A phenylalanine on one of the target's strands lies amid the site studied here, touched by side chains from several parts of a 63-residue minibinder. The target is a 2OG-Fe(II) oxygenase from Bacteroidota. All the complexes described are models, and the outcomes drawn from them are predictions, not measurements.

Target sequence: MKCSEFINITPGQRFKIHRDGSYIRNEHEKKFYTFMVYLNDDFEGGETEFENLFTVAPKKGSAMVFYHPLRHEGKILISGKKYVLRTDVIYYNK

Starting binder: MKKFKVGKVEITVDDEKDRLIIVSHNYEDRGQPLVINFPDEVADEIDKIARKLVNGEELVIIR

Structure prediction before any mutation:
Amino acid sequence: MKCSEFINITPGQRFKIHRDGSYIRNEHEKKFYTFMVYLNDDFEGGETEFENLFTVAPKKGSAMVFYHPLRHEGKILISGKKYVLRTDVIYYNK
Amino acid sequence: MKKFKVGKVEITVDDEKDRLIIVSHNYEDRGQPLVINFPDEVADEIDKIARKLVNGEELVIIR
């Protein structure tokens, strides 16, 4: 399974509400959290909304770490280009 | 290798091994996202490695 994604979004695209997948690689490496960061903000739309919690407005350098089962969506991109790095966060126990 | 700390989160950009290491100290709240506002300089460093990571792997260490 791919651990990280450079995401390139164009107008009209969205991510329907969903949960990210969890993965246990071994007793020391468990994927339970997502790290996501906006790499630019010269676009309209494209917010990240966490169901019944809040919406993160796109701003270059704004990032979030969240537990995989949290439901969220990527709002539709209205104009411009949206660049995001998304990756799984591995809990490492010695 | 460059390391940045913002609040309880440390990020290491490892140019030699083409990886991003994220360490979250004392992050325990599973019901709410942790939001981090990186300076533009840090975002630019993350962007550089992110473009290399299209097929790469990331390692996060939680203490």

That phenylalanine is target F35, met by binder I11, I22 and F38. Alongside it, binder L34, I36 and F38 form backbone hydrogen bonds with target V65, A63 and G61, while the binder's helix rests against target K60, L39, L85 and F6. Each round is compared with the template, the best design so far, beginning with the starting binder.

## Round 1

What follows from changing the binder's L to V at position 34 and V to M at position 35?

Prediction: The complex is about as stable as before, so the template stays. Strand position 34 keeps its backbone bond to target V65, which either side chain allows. Binder M35 trades target F54 for V56 and M64, apparently an even exchange of nonpolar contacts.

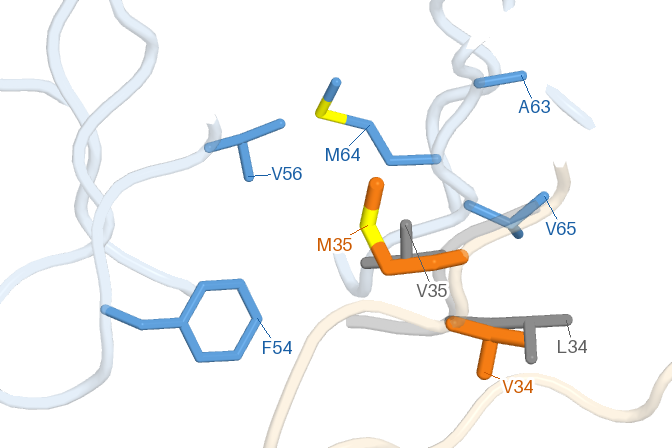
V to M at position 35 and L to V at position 34 near target F54, V56, M64 and V65, with old side chains gray, new ones orange and target residues blue. These views use one predicted model apiece and draw its polar contacts as dashes; the description keeps to bonds found in a majority of the models.

## Round 2

How does the binder fare with I to V at position 22 and I to Y at position 36?

Prediction: Stability is essentially unchanged, and neither strand change is kept. The smaller V22 still reaches target F35. Binder Y36 retains the backbone bond to target A63 and also touches target V65, with no evident benefit.

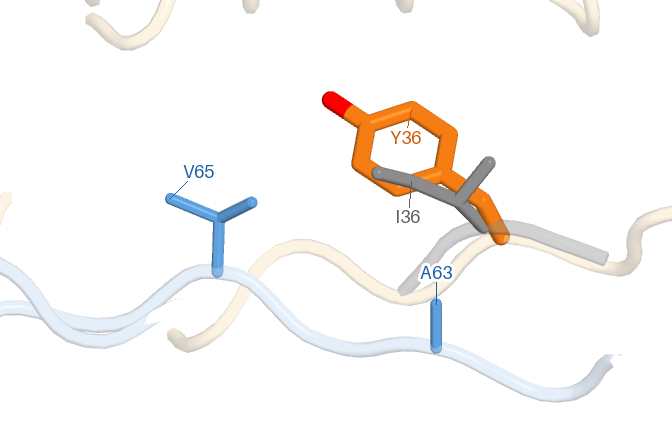
I to Y at position 36, beside target A63 and V65.

## Round 3

What do S to I at position 24 and V to I at position 54 do?

Prediction: They greatly stabilize the complex, and this variant becomes the template. Binder S24 has no steady partner, whereas I24 reaches from its strand to target V65 and V89. Loop position 54 loses its backbone bond to target K2. Elsewhere, binder E28, D29 and F38 gain contacts with target Y91, Y33 and V37, respectively. Covering the two valines with a nonpolar side chain is a plausible source of the gain, though neither change is tested alone.

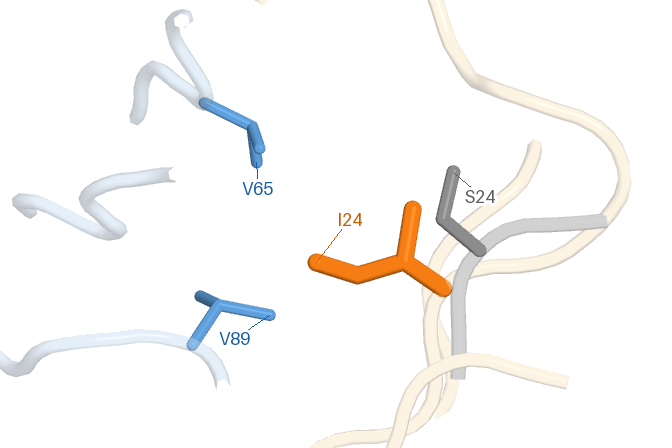
S to I at position 24, with target V65 and V89.

## Round 4

What happens with Y to F at position 27 and D to S at position 29?

Prediction: These loop changes leave stability much the same, and the template stands. Binder F27 gives up a hydrogen bond to the backbone of target V65, but its ring still lies against target Y33 and V65. Binder S29 preserves the backbone bond to target Y33. The hydroxyl at position 27 seems dispensable.

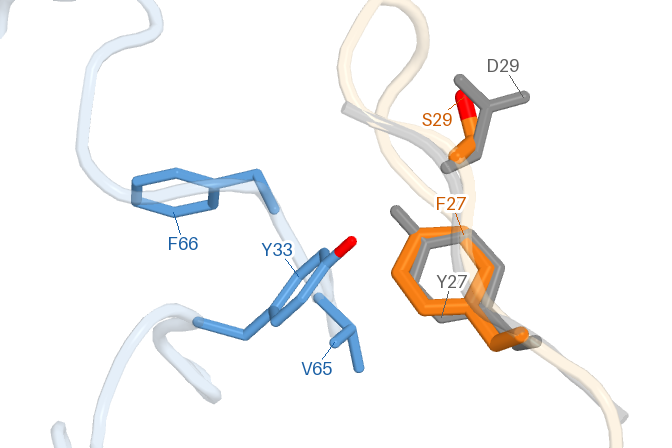
Y to F at position 27 and D to S at position 29, near target Y33, V65 and F66.

## Round 5

How does the complex respond to D to K at position 29 and I to K at position 46?

Prediction: It is strongly destabilized, and both changes are dropped. Loop position 29 loses its backbone bond to target Y33, helix position 46 loses target L39, and the binder shifts. Neither lysine finds a steady partner. A charged side chain is probably a poor replacement for isoleucine beside a leucine, but either change may contribute.

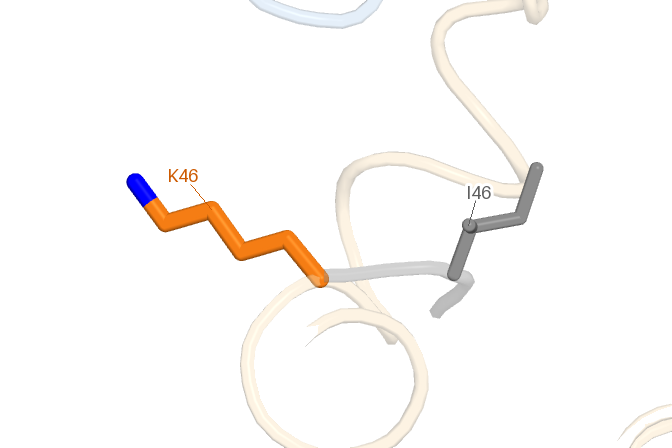
I to K at position 46, with the old binder overlaid on the new pose and no target residue near enough to draw.

## Round 6

What comes of Y to M at position 27 and V to L at position 60?

Prediction: The pair destabilizes the complex and is set aside. Binder L60 still meets target V89 from its strand. Binder M27 keeps touching target Y33 and V65 without the hydrogen bond, while its neighbours E28 and D29 lose contacts with target Y91 and Y33. Since phenylalanine is tolerated at 27, a ring may help organize this loop, although the longer side chain at 60 could also matter.

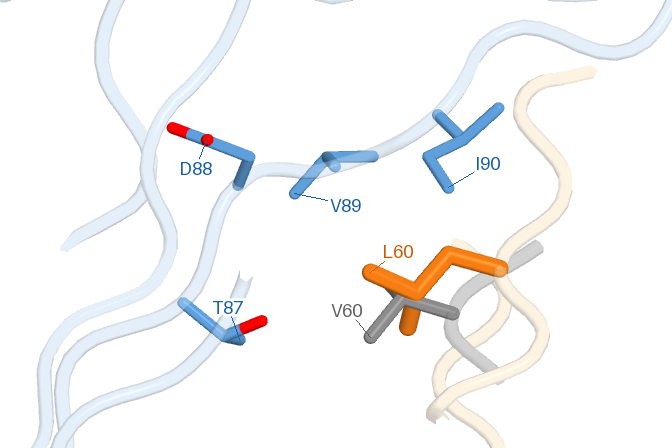
V to L at position 60, alongside target T87, V89 and I90.

## Round 7

Where do Q to N at position 32 and F to N at position 38 lead?

Prediction: The complex is much less stable, so the template is retained. Loop position 32 only grazes the target in either form. Binder N38 hydrogen-bonds to target G61 but loses the ring's contacts with target F35, V37 and A63. A small polar amide likely cannot cover that nonpolar patch.

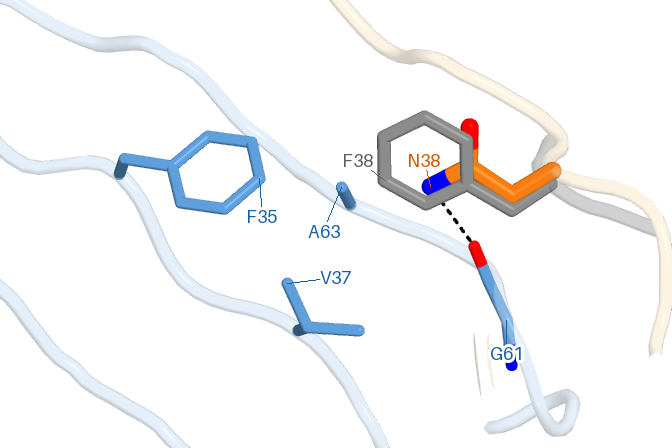
F to N at position 38, among target F35, V37, G61 and A63.

## Round 8

What is the effect of E to D at position 28 and A to L at position 50?

Prediction: Together they sharply destabilize the complex and are discarded. In the template, loop residue E28 hydrogen-bonds to target Y91, and helix residue A50 sits against target L85. The variant cannot be placed reliably, so there are no new contacts to explain the result. Leucine may crowd the helix face, or the shorter aspartate may fall short of its partner.

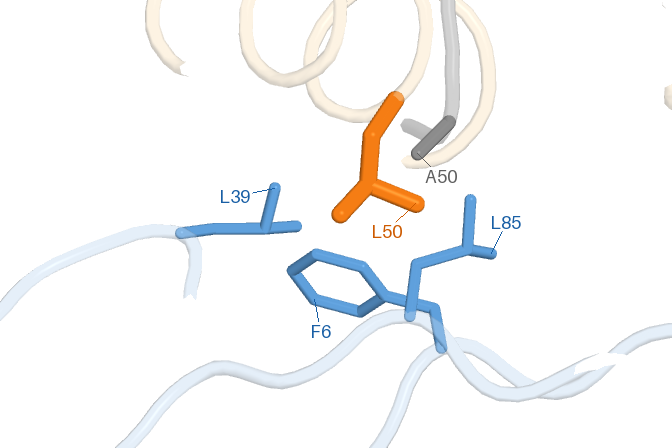
A to L at position 50, overlaid on the template's pose near target F6, L39 and L85.

## Round 9

How do I to P at position 54 and E to I at position 58 play out?

Prediction: They stabilize the complex, and both enter the template. Binder E58 hydrogen-bonds to target S4 and T87; I58 instead makes a backbone bond to S4 and leans on target L85, a good match for a nonpolar strand residue. Loop position 54, previously without a steady partner, only brushes target K2, but binder L53 now meets target S4 and E5. Proline may stiffen the loop helpfully, so the credit cannot be divided.

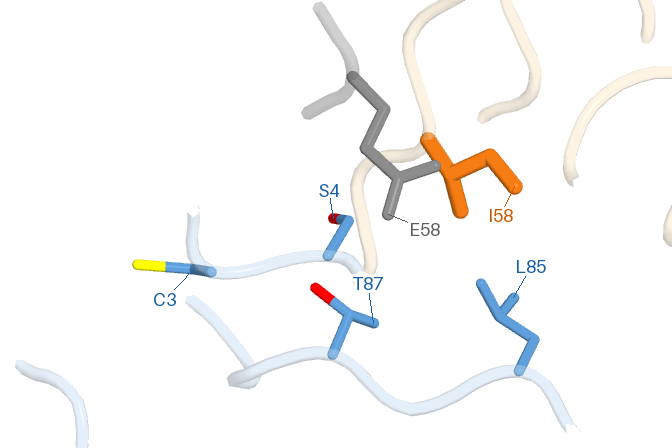
E to I at position 58, with target S4, L85 and T87.

## Round 10

Do R to Y at position 30 and V to I at position 35 alter stability?

Prediction: Hardly, and the template stays. Tyrosine takes over the loop arginine's contact with target Y67. Binder I35 keeps target F54 and adds M64, suggesting that valine already supplies enough nonpolar surface here.

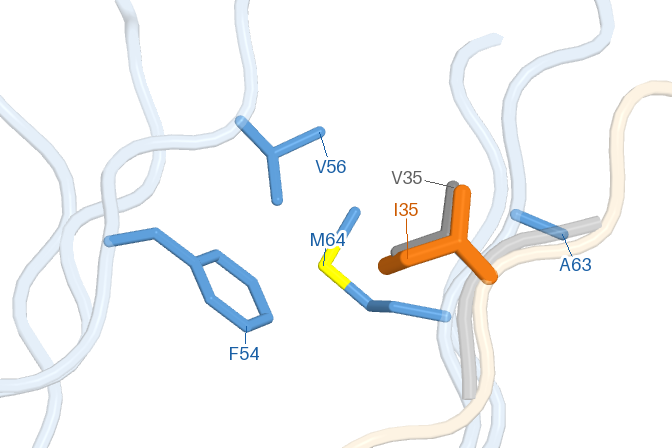
V to I at position 35, near target F54, V56 and M64.

## Round 11

What about R to K at position 30 and D to E at position 47?

Prediction: The effect is roughly neutral, and neither is carried forward. Both changes preserve charge and partners, with binder K30 against target Y67 and helix residue E47 against target L39.

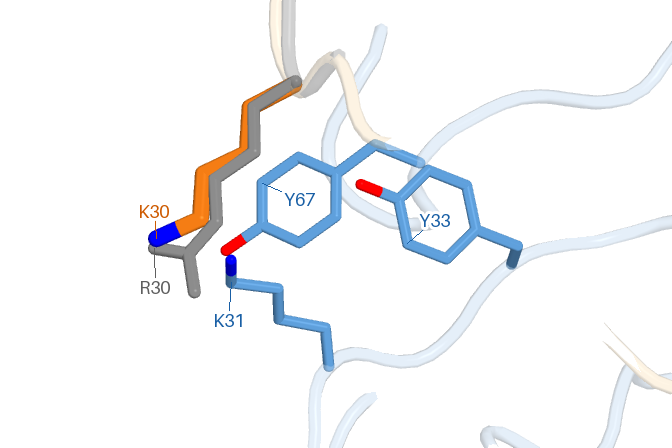
R to K at position 30, beside target K31, Y33 and Y67.

## Round 12

What results from P to W at position 33 and I to Y at position 61?

Prediction: The complex is destabilized, and the template remains. Binder P33 nestles among target F50, F54, F66 and L70, whereas tryptophan keeps only F54 and F66, and binder V35 loses target F54. New contacts from binder Q32, and from Y61 to target I90, do not compensate. The compact proline probably fits this cluster better, though the strand change at 61 is not tested separately.

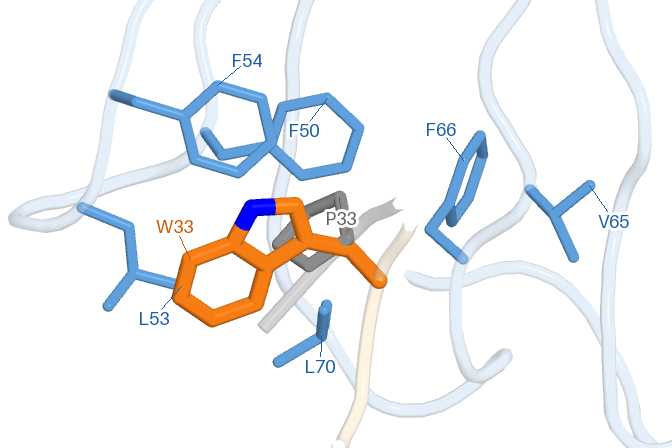
P to W at position 33, among target F50, F54, F66 and L70.

## Round 13

How does the design do with D to I at position 29 and A to I at position 50?

Prediction: These changes destabilize the complex and are not kept. Position 29 loses its backbone bond to target Y33. Binder I50 adds target L39 to F6 and L85, but binder D47, R51 and L53 lose target L39, F6 and S4, respectively. Bulk at 50 may prop the helix away, which would fit round 8, though both rounds also alter the loop.

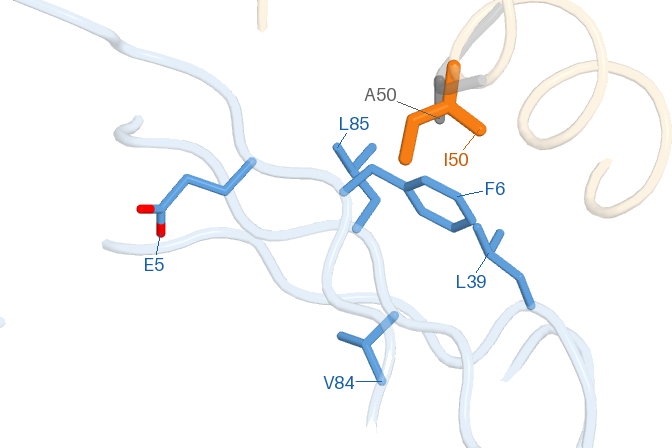
A to I at position 50, with target F6, L39 and L85.

## Round 14

What do I to T at position 21 and Q to I at position 32 bring?

Prediction: Stability barely moves, and the template is unchanged. Strand position 21 has no lasting target contact with either residue, and position 32 only skims target L53, F54 and L70. Both appear peripheral.

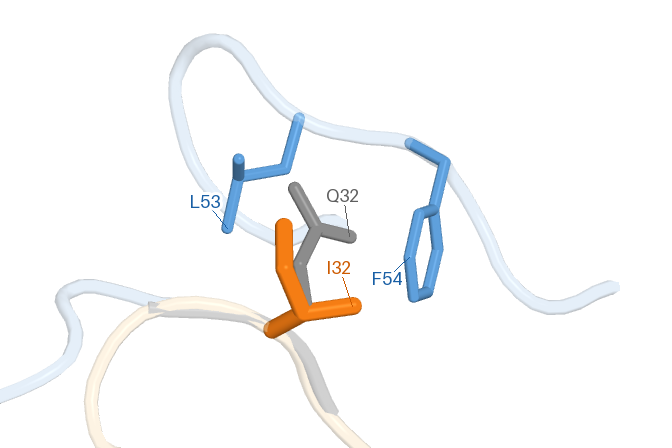
Q to I at position 32, near target L53 and F54.

## Round 15

What follows Q to Y at position 32 and F to R at position 38?

Prediction: The complex is heavily destabilized, and the pair is dropped. Binder Y32 settles against target L53 and F54. Binder R38 still touches target G61 but loses the backbone bond to it, along with the contacts to target F35 and A63. As in round 7, replacing the ring with a polar group is the likelier cause.

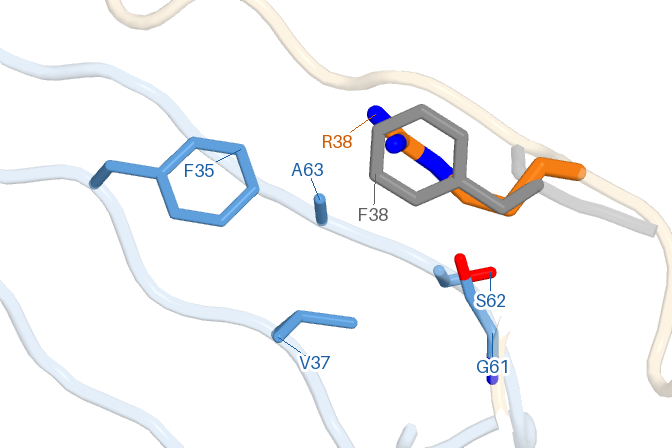
F to R at position 38, beside target F35, V37, G61 and A63.

## Round 16

How do R to K at position 30 and A to V at position 43 compare with the template?

Prediction: They come out about level and are not adopted. Here binder K30 has no steady hold on target Y67, hinting that this contact matters little. On the helix, V43 keeps target K60 and adds L39, while binder A50 loses target L85.

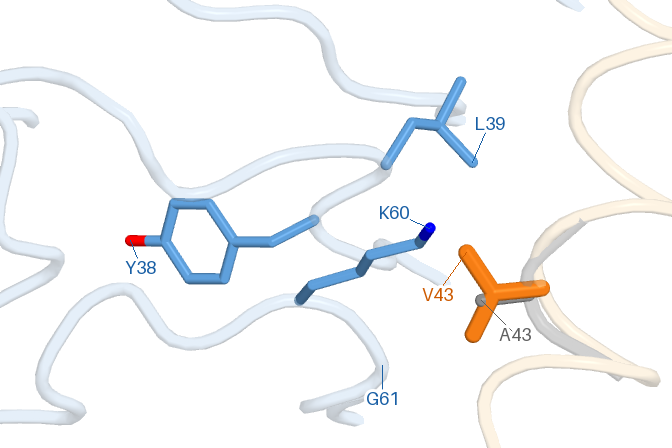
A to V at position 43, with target L39 and K60.

## Round 17

What happens after D to E at position 40 and I to V at position 58?

Prediction: Stability is similar, so the template holds. Helix residue D40 scarcely reaches target K60, while the longer E40 forms a salt bridge with it, perhaps worth little because water competes for both charges. Binder V58 preserves the contacts with target S4 and L85.

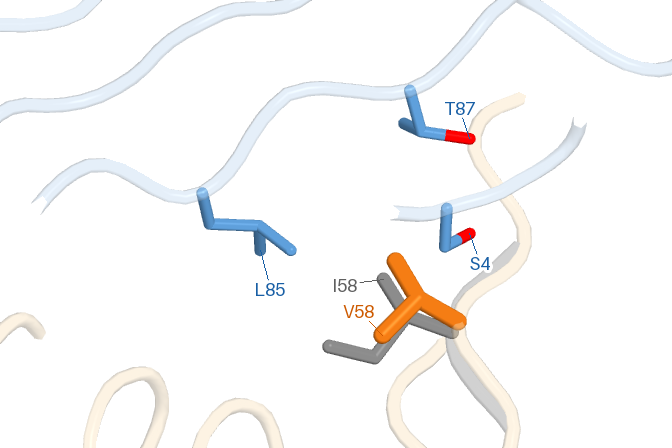
I to V at position 58, near target S4, L85 and T87.

## Round 18

Where do I to F at position 36 and D to E at position 47 leave the complex?

Prediction: It is neither clearly stabilized nor destabilized, and the template stays. Binder F36 keeps its backbone bond and lays its ring against target A63 and V65, while binder E47 still meets target L39. As in round 2, a ring at 36 adds contact without apparent gain.

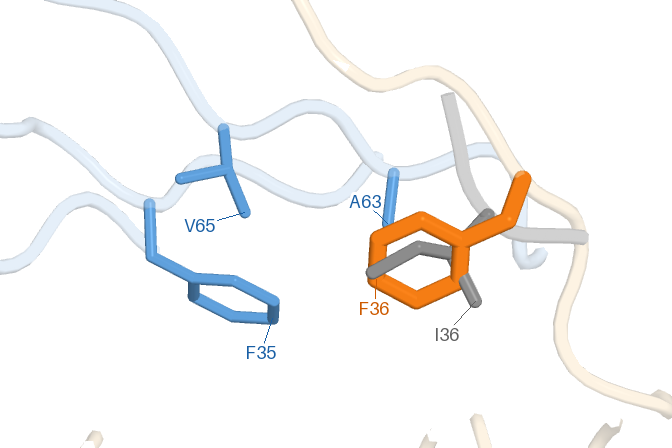
I to F at position 36, with target F35, A63 and V65.

## What the target wants

The best design overall comes from round 9 and is predicted to form a far more stable complex than the starting binder. It carries S to I at position 24, V to P at position 54 (by way of I) and E to I at position 58.

Final binder: MKKFKVGKVEITVDDEKDRLIIVIHNYEDRGQPLVINFPDEVADEIDKIARKLPNGEILVIIR

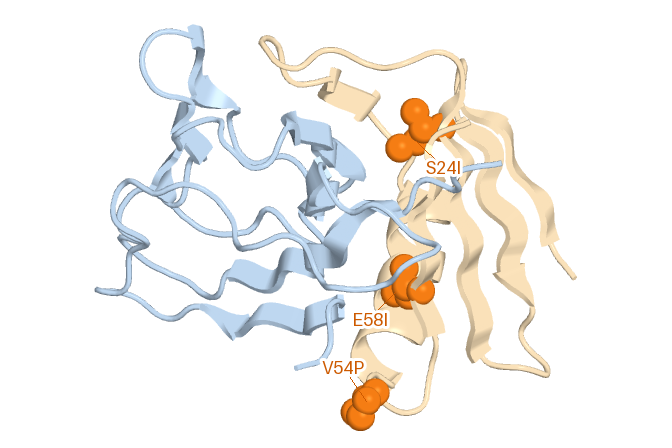
The whole final complex, with the target pale blue, the binder pale orange and side chains that differ from the start as orange spheres.

The predictions favor a binder that pairs its backbone with the target and covers the nonpolar surface nearby. Binder positions 34, 36 and 38 bond to target V65, A63 and G61, and positions 60 and 62 to target I90. Because the changes come in pairs, side-chain preferences are inferences. The favored designs have phenylalanine at 38 against target F35, isoleucine at 24 against target V65, and isoleucine or valine at 58 against target L85, accompanied by proline at 54. They also keep an aromatic ring at 27, proline at 33, a nonpolar residue at 46, alanine at 50, and aspartate or serine at 29, both of which preserve the backbone bond to target Y33.

Positions 30, 35, 36 and 47 tolerate the alternatives tried, with no predicted gain. The predictions disfavor polar or charged residues at 38, lysine at 46, bulk at 33 or 50, and changes that loosen the binder's loop from target Y33 and Y91.